# Mutating a nanobody against a cyanobacterial acyltransferase

Our target was an acyltransferase from Cyanobacteriota.

Target sequence: MTLHPKVNPTRRYQLACEQMPLAVYREVAAHLQQVRGVQTELIWQQSQTFDYQQSQIGGLWIEQPVDLDATEQRYLETILAFYQERYGLWVTKDPA

Starting nanobody: QVQLVESGGALVQPGGSLRLSCAASGFPISRYTTRWYRQAPGKEREWVAGINSVTLYASYEDSVKGRFTISRDDARNTVYLQMNSLKPEDTAVYYCAAGLSVDAEYESDFKYWGQGTQVTVSS

Folding the sequences together gives this model.
Amino acid sequence: MTLHPKVNPTRRYQLACEQMPLAVYREVAAHLQQVRGVQTELIWQQSQTFDYQQSQIGGLWIEQPVDLDATEQRYLETILAFYQERYGLWVTKDPA
Amino acid sequence: QVQLVESGGALVQPGGSLRLSCAASGFPISRYTTRWYRQAPGKEREWVAGINSVTLYASYEDSVKGRFTISRDDARNTVYLQMNSLKPEDTAVYYCAAGLSVDAEYESDFKYWGQGTQVTVSS
């Protein structure tokens, strides 16, 4: 018995592309957020380098609805494919 | 290079369950979008289920939704197809296939195929 229905509408996963510069990660994040219901967050990597902002993106969190429409899901995957072709393979880390 | 070997096909009664395995060798399965296809005698091969390499999004053909579940185990380098509530119309040779593209969609996008495993659902 529960007084409130259980709703679990999103899933999260973490992507990285080893040689992708910060500016491109920000572009990826902006493009992905055009997909309905998708949120993104840049992941900062701890570093001992002098210029943390320029060298310290460890990846990208993506949060999307579990039941994202198939057309929107394909749009999301097309965006990821575009950047993979140009910057290298995406590696999925720490899936939720 | 990449080899895919399916296993787990069997004779089962209607309503039964079966788990197919697609074991990869040569490369990490995590770099490939993987699909299961099936082909019944005298019919064209049809898509059954897929799991995206990057997003891990699982998709299913309408007739198997709610009954079949695709999953990936990176530690075992294997993709699974859990088949529940099996029906005689699920009888077919099941193939797994792999493609590198994040947006792989059509059968021609999948360059690597296993030999197939026979599933027979009969009383």

Every structure and every effect on binding here was a model's prediction, plausible perhaps, but never measured.

## Thr55 in CDR2

Let's begin with glycine in place of the binder's Thr55, numbering sequentially along each chain. The threonine lay against the target's Tyr13 and Glu77, hydrogen-bonded to that glutamate, and made a backbone hydrogen bond with the target's Arg11. With glycine there, the binder was predicted to fall far short of the starting design, our incumbent. The model could not place it reliably, probably because glycine removed the side chain and loosened the loop.

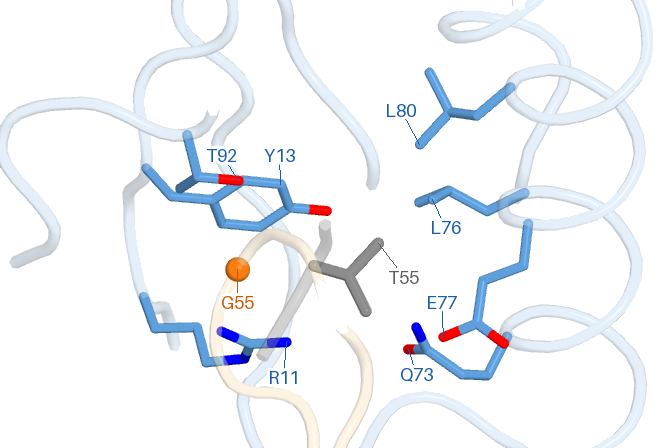
Glycine in place of Thr55, overlaid on the earlier pose near target Arg11, Tyr13 and Glu77, with the old side chain gray, the new residue orange and the target blue. Only one of the repeated predictions is pictured each time, with dashes for its possible hydrogen bonds; the text goes by what most predictions agree on, which may be fewer bonds.

The next candidate had glutamine in place of Thr55, again beside the target's Tyr13 and Glu77. This variant was expected to bind much more weakly than the incumbent, and no dependable pose emerged. Glutamine can form hydrogen bonds, but its longer arm may have put them out of register.

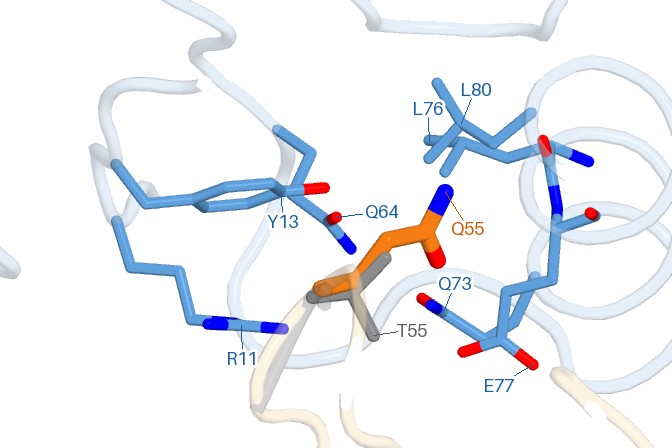
Glutamine in place of Thr55, overlaid on the earlier pose near target Arg11, Tyr13 and Glu77.

## Across the three loops

In CDR3 came histidine in place of Asp103, which had touched the target's Ala81 and made a backbone hydrogen bond with its Arg74. Per the model, binding dropped steeply relative to the incumbent. The pose became uncertain; perhaps the ring fitted poorly against the target's helix, or the short acidic group was missed.

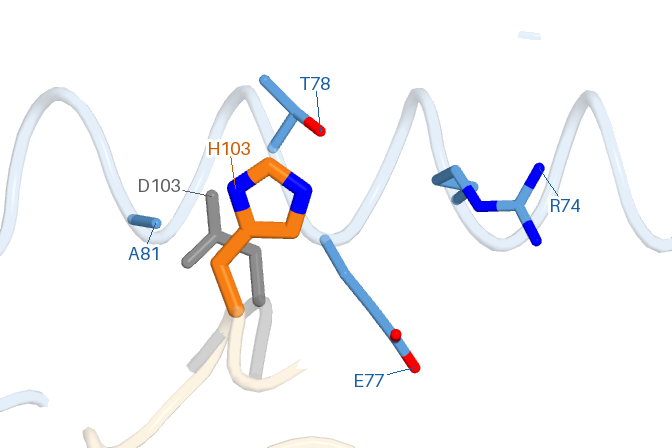
Histidine in place of Asp103, with target Arg74, Glu77, Thr78 and Ala81.

Back in CDR2, we had tyrosine in place of Val54. The valine nestled against the target's Leu15 and Trp90, with a backbone hydrogen bond to its Thr92. With tyrosine, the modelled binder appeared to underperform the incumbent badly. It found no convincing position, which suggested that this hydrophobic spot lacked room for a large ring.

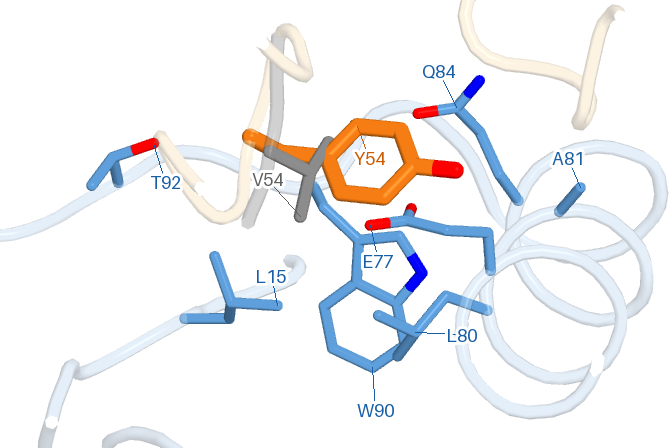
Tyrosine in place of Val54, with target Leu15, Trp90 and Thr92.

Then came asparagine in place of Thr55, the neighbour of the target's Tyr13 and Glu77. The variant was predicted to bind far more weakly than the incumbent, again without a trustworthy pose. Even a small polar substitute had not served, so threonine's particular pairing of hydroxyl and methyl groups probably mattered.

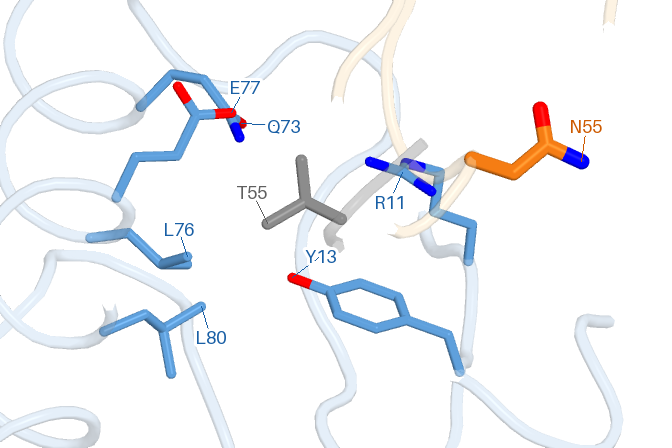
Asparagine in place of Thr55, overlaid on the earlier pose near target Arg11, Tyr13 and Glu77.

What about threonine in place of Pro28, a CDR1 residue with no lasting hold on the target? Computed binding moved downward from the incumbent's, and the placement became doubtful. No lost contact explained this, although proline's rigid ring may have helped shape the loop.

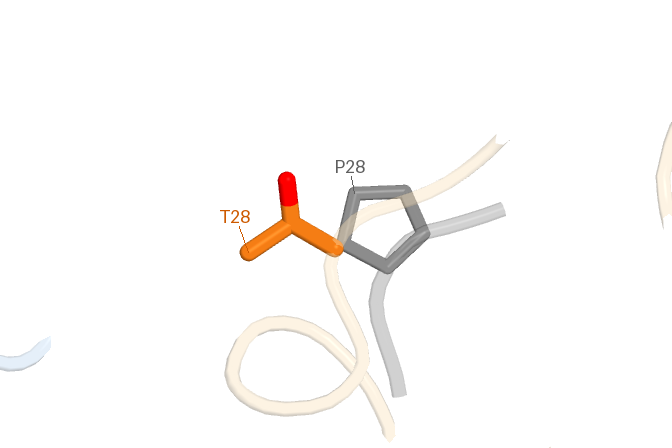
Threonine in place of Pro28, with no target residue near enough to draw.

## CDR3 and the target's helix

Next was tyrosine in place of Glu105, which had leaned on the target's Arg74 and formed a salt bridge with it. With this mutation, the binder was predicted to outbind the incumbent, and it became the new incumbent. Tyr105 kept the contact with Arg74 but gave up the salt bridge. An aromatic face can lie well against arginine, and that may have been worth more than a charge pair competing with water.

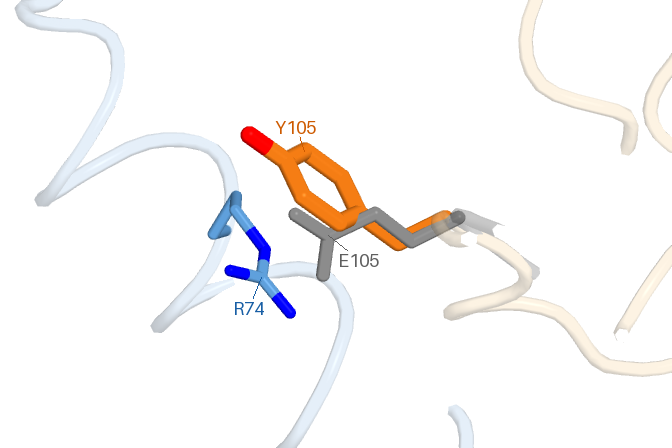
Tyrosine in place of Glu105, beside target Arg74.

On that background came alanine in place of Asp103, which by now rested on the target's Thr78 and Ala81. This variant was expected to bind much more weakly than the incumbent. Alanine only grazed the helix. The binder's Leu100 gained contact with the target's Leu89, but its Val54 lost the backbone bond to target Thr92, and its Val102 lost touch with target Gln84. Aspartate therefore seemed to help seat both loops.

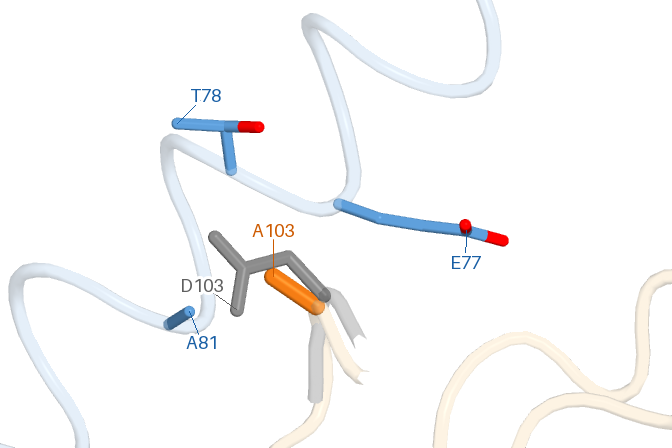
Alanine in place of Asp103, with target Glu77, Thr78 and Ala81.

Nearby we had asparagine in place of Ser101, which had just brushed the target's Ala81. In the model, binding declined relative to the incumbent. Asparagine made an equally faint contact with the target's Gln84 instead, a change too small to explain the loss.

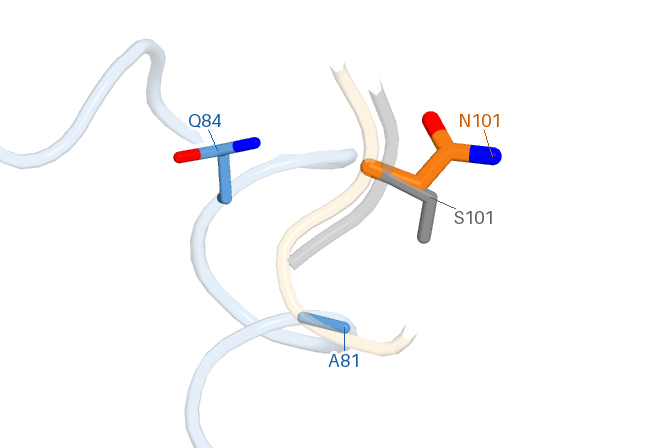
Asparagine in place of Ser101, with target Ala81 and Gln84.

One residue along came asparagine in place of Val102, which had pressed against the target's Glu77, Ala81 and Gln84. With it, the binder was predicted to trail the incumbent by a wide margin, and the model settled on no clear pose. Those target residues line one face of the helix, where a polar amide probably made a poor substitute for a nonpolar side chain.

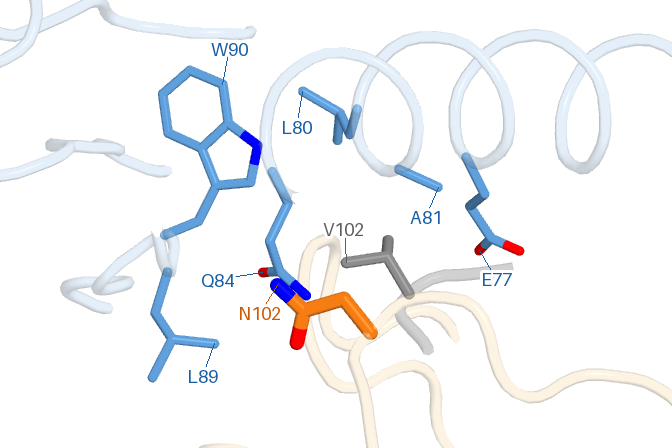
Asparagine in place of Val102, overlaid on the earlier pose near target Glu77, Ala81 and Gln84.

## The flank of CDR2

The following candidate had leucine in place of Ala58, a binder residue with no consistent target contact. It was predicted to bind more strongly than the incumbent and took over, carrying Tyr105 with it. Leucine made no steady contact either. Elsewhere, though, the binder's Thr55 regained its packing against target Glu77, its Leu56 met target Thr92, and its Asp103 hydrogen-bonded to target Thr78. The benefit was presumably indirect, through the way the loops sat.

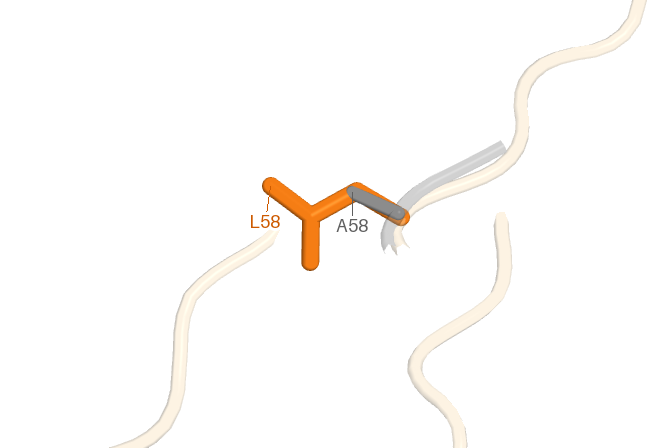
Leucine in place of Ala58, with no target residue near enough to draw.

Next door came histidine in place of Tyr57, whose ring had lain against the target's Gln73. Per the model, binding moved upward, and His57 joined Leu58 and Tyr105 in the incumbent. Histidine touched the same glutamine. The smaller ring may have suited that polar neighbour, but the contacts alone did not account for the gain.

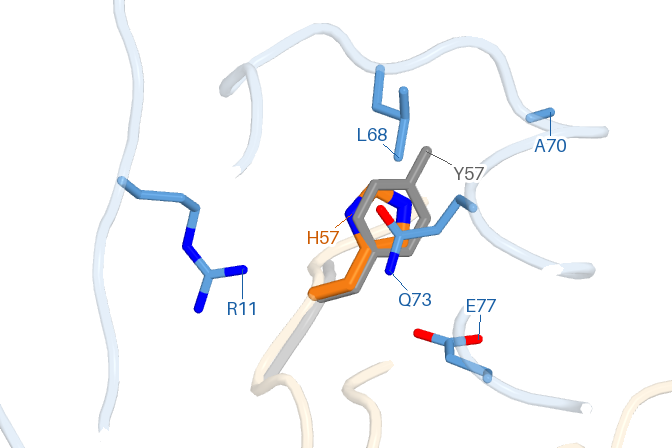
Histidine in place of Tyr57, with target Arg11, Gln73 and Glu77.

## The helix face and the patch around target Trp90

Now consider arginine in place of Val102, the binder residue lying on the target's Glu77, Ala81 and Gln84. With arginine, the modelled binder appeared far weaker than the incumbent and had no reliable pose. You might have expected a salt bridge to Glu77, but the long, charged side chain was probably too hard to accommodate.

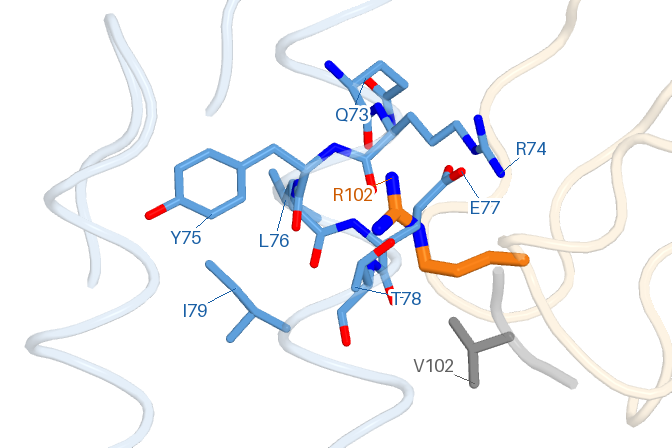
Arginine in place of Val102, overlaid on the earlier pose beside the target's helix from Gln73 to Ile79.

Then we had glutamate in place of Val54, where valine still met the target's Leu15 and Trp90 and bonded through the backbone to its Thr92. The variant was expected to bind far more weakly than the incumbent. Its position could not be pinned down, plausibly because burying a charge against those hydrophobic residues was costly.

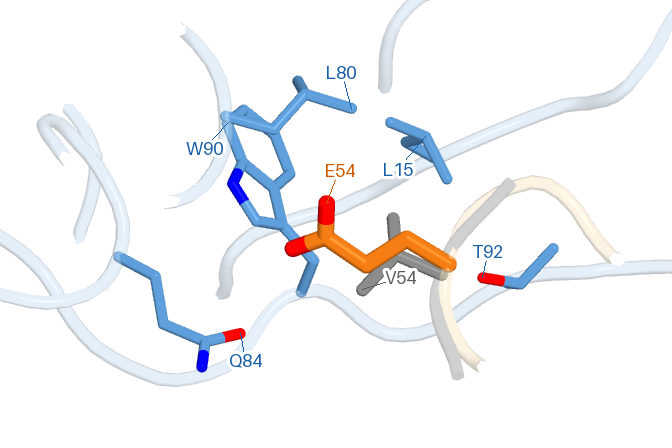
Glutamate in place of Val54, overlaid on the earlier pose near target Leu15, Trp90 and Thr92.

Another candidate put arginine in place of Tyr105, the binder's partner for target Arg74. Computed binding moved down from the incumbent's. The new arginine still lay against Arg74, bringing two positive charges together. The binder's Asp103 lost its contact with target Glu77 and its hydrogen bond to target Thr78. In exchange, the binder's Leu100 gained a backbone bond to target Gln84, and its Val102 reached target Leu80. Repulsion and the disturbed aspartate likely outweighed those gains.

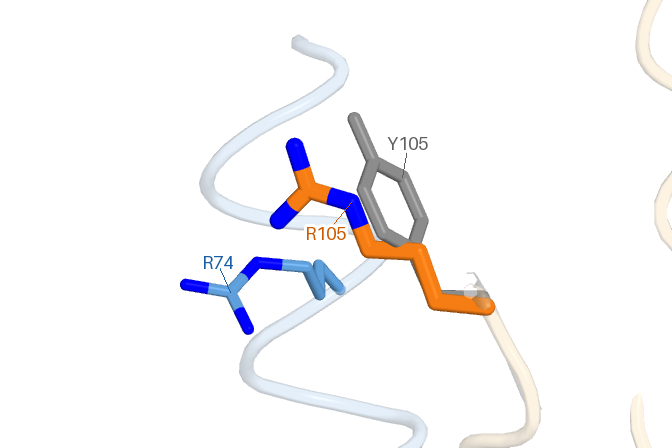
Arginine in place of Tyr105, beside target Arg74.

What about isoleucine in place of Val54, adding one carbon where valine met the target's Leu15 and Trp90? With that mutation, the binder was predicted to underperform the incumbent severely. Yet isoleucine kept both contacts and the backbone bond to target Thr92, so these offered no explanation. A very tight fit was one possibility.

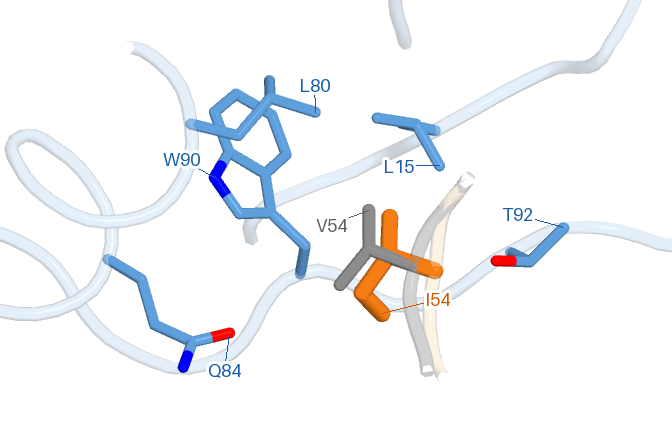
Isoleucine in place of Val54, with target Leu15, Trp90 and Thr92.

Leucine in place of Val102 also added a carbon, this time against the target's Glu77, Ala81 and Gln84. The variant was expected to bind about as well as the incumbent, which kept its valine. Leucine preserved those contacts and also reached the target's Leu80. This site apparently had room for a larger aliphatic group without rewarding it.

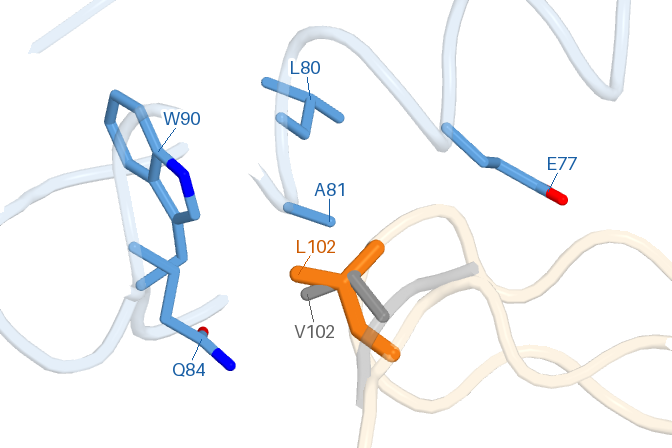
Leucine in place of Val102, with target Glu77, Leu80, Ala81 and Gln84.

## The whole interface

The best design overall carried histidine in place of Tyr57, leucine in place of Ala58 and tyrosine in place of Glu105. It was predicted to bind far better than the starting nanobody, with a confidently modelled interface.

Final sequence: QVQLVESGGALVQPGGSLRLSCAASGFPISRYTTRWYRQAPGKEREWVAGINSVTLHLSYEDSVKGRFTISRDDARNTVYLQMNSLKPEDTAVYYCAAGLSVDAYYESDFKYWGQGTQVTVSS

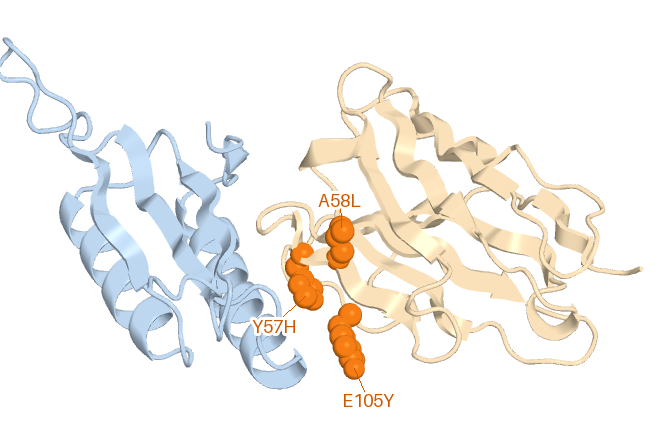
The final complex, with the target pale blue, the binder pale orange and the side chains that differ from the start as orange spheres.

So what did this target want from a binder? In CDR2, the predictions favored valine at 54, against the target's Leu15 and Trp90, and threonine at 55, against its Tyr13 and Glu77. In CDR3, they favored valine or leucine at 102 on the helix face, aspartate at 103 bonding to target Thr78, and a neutral aromatic ring, tyrosine, at 105 against target Arg74.

Around that core, they preferred histidine at 57 beside target Gln73, and leucine at 58 and proline at 28, both probably as loop supports. The binder's Arg31, Asn52 and Leu56 also touched the target, at Leu89, Glu77 and Thr92 respectively, but were never varied.

The predictions argued against larger or charged residues at binder position 54, even isoleucine, and against replacing Thr55 or Asp103. They also disfavored asparagine at 101, polar or charged side chains at 102, and a positive charge at 105 facing the target's Arg74.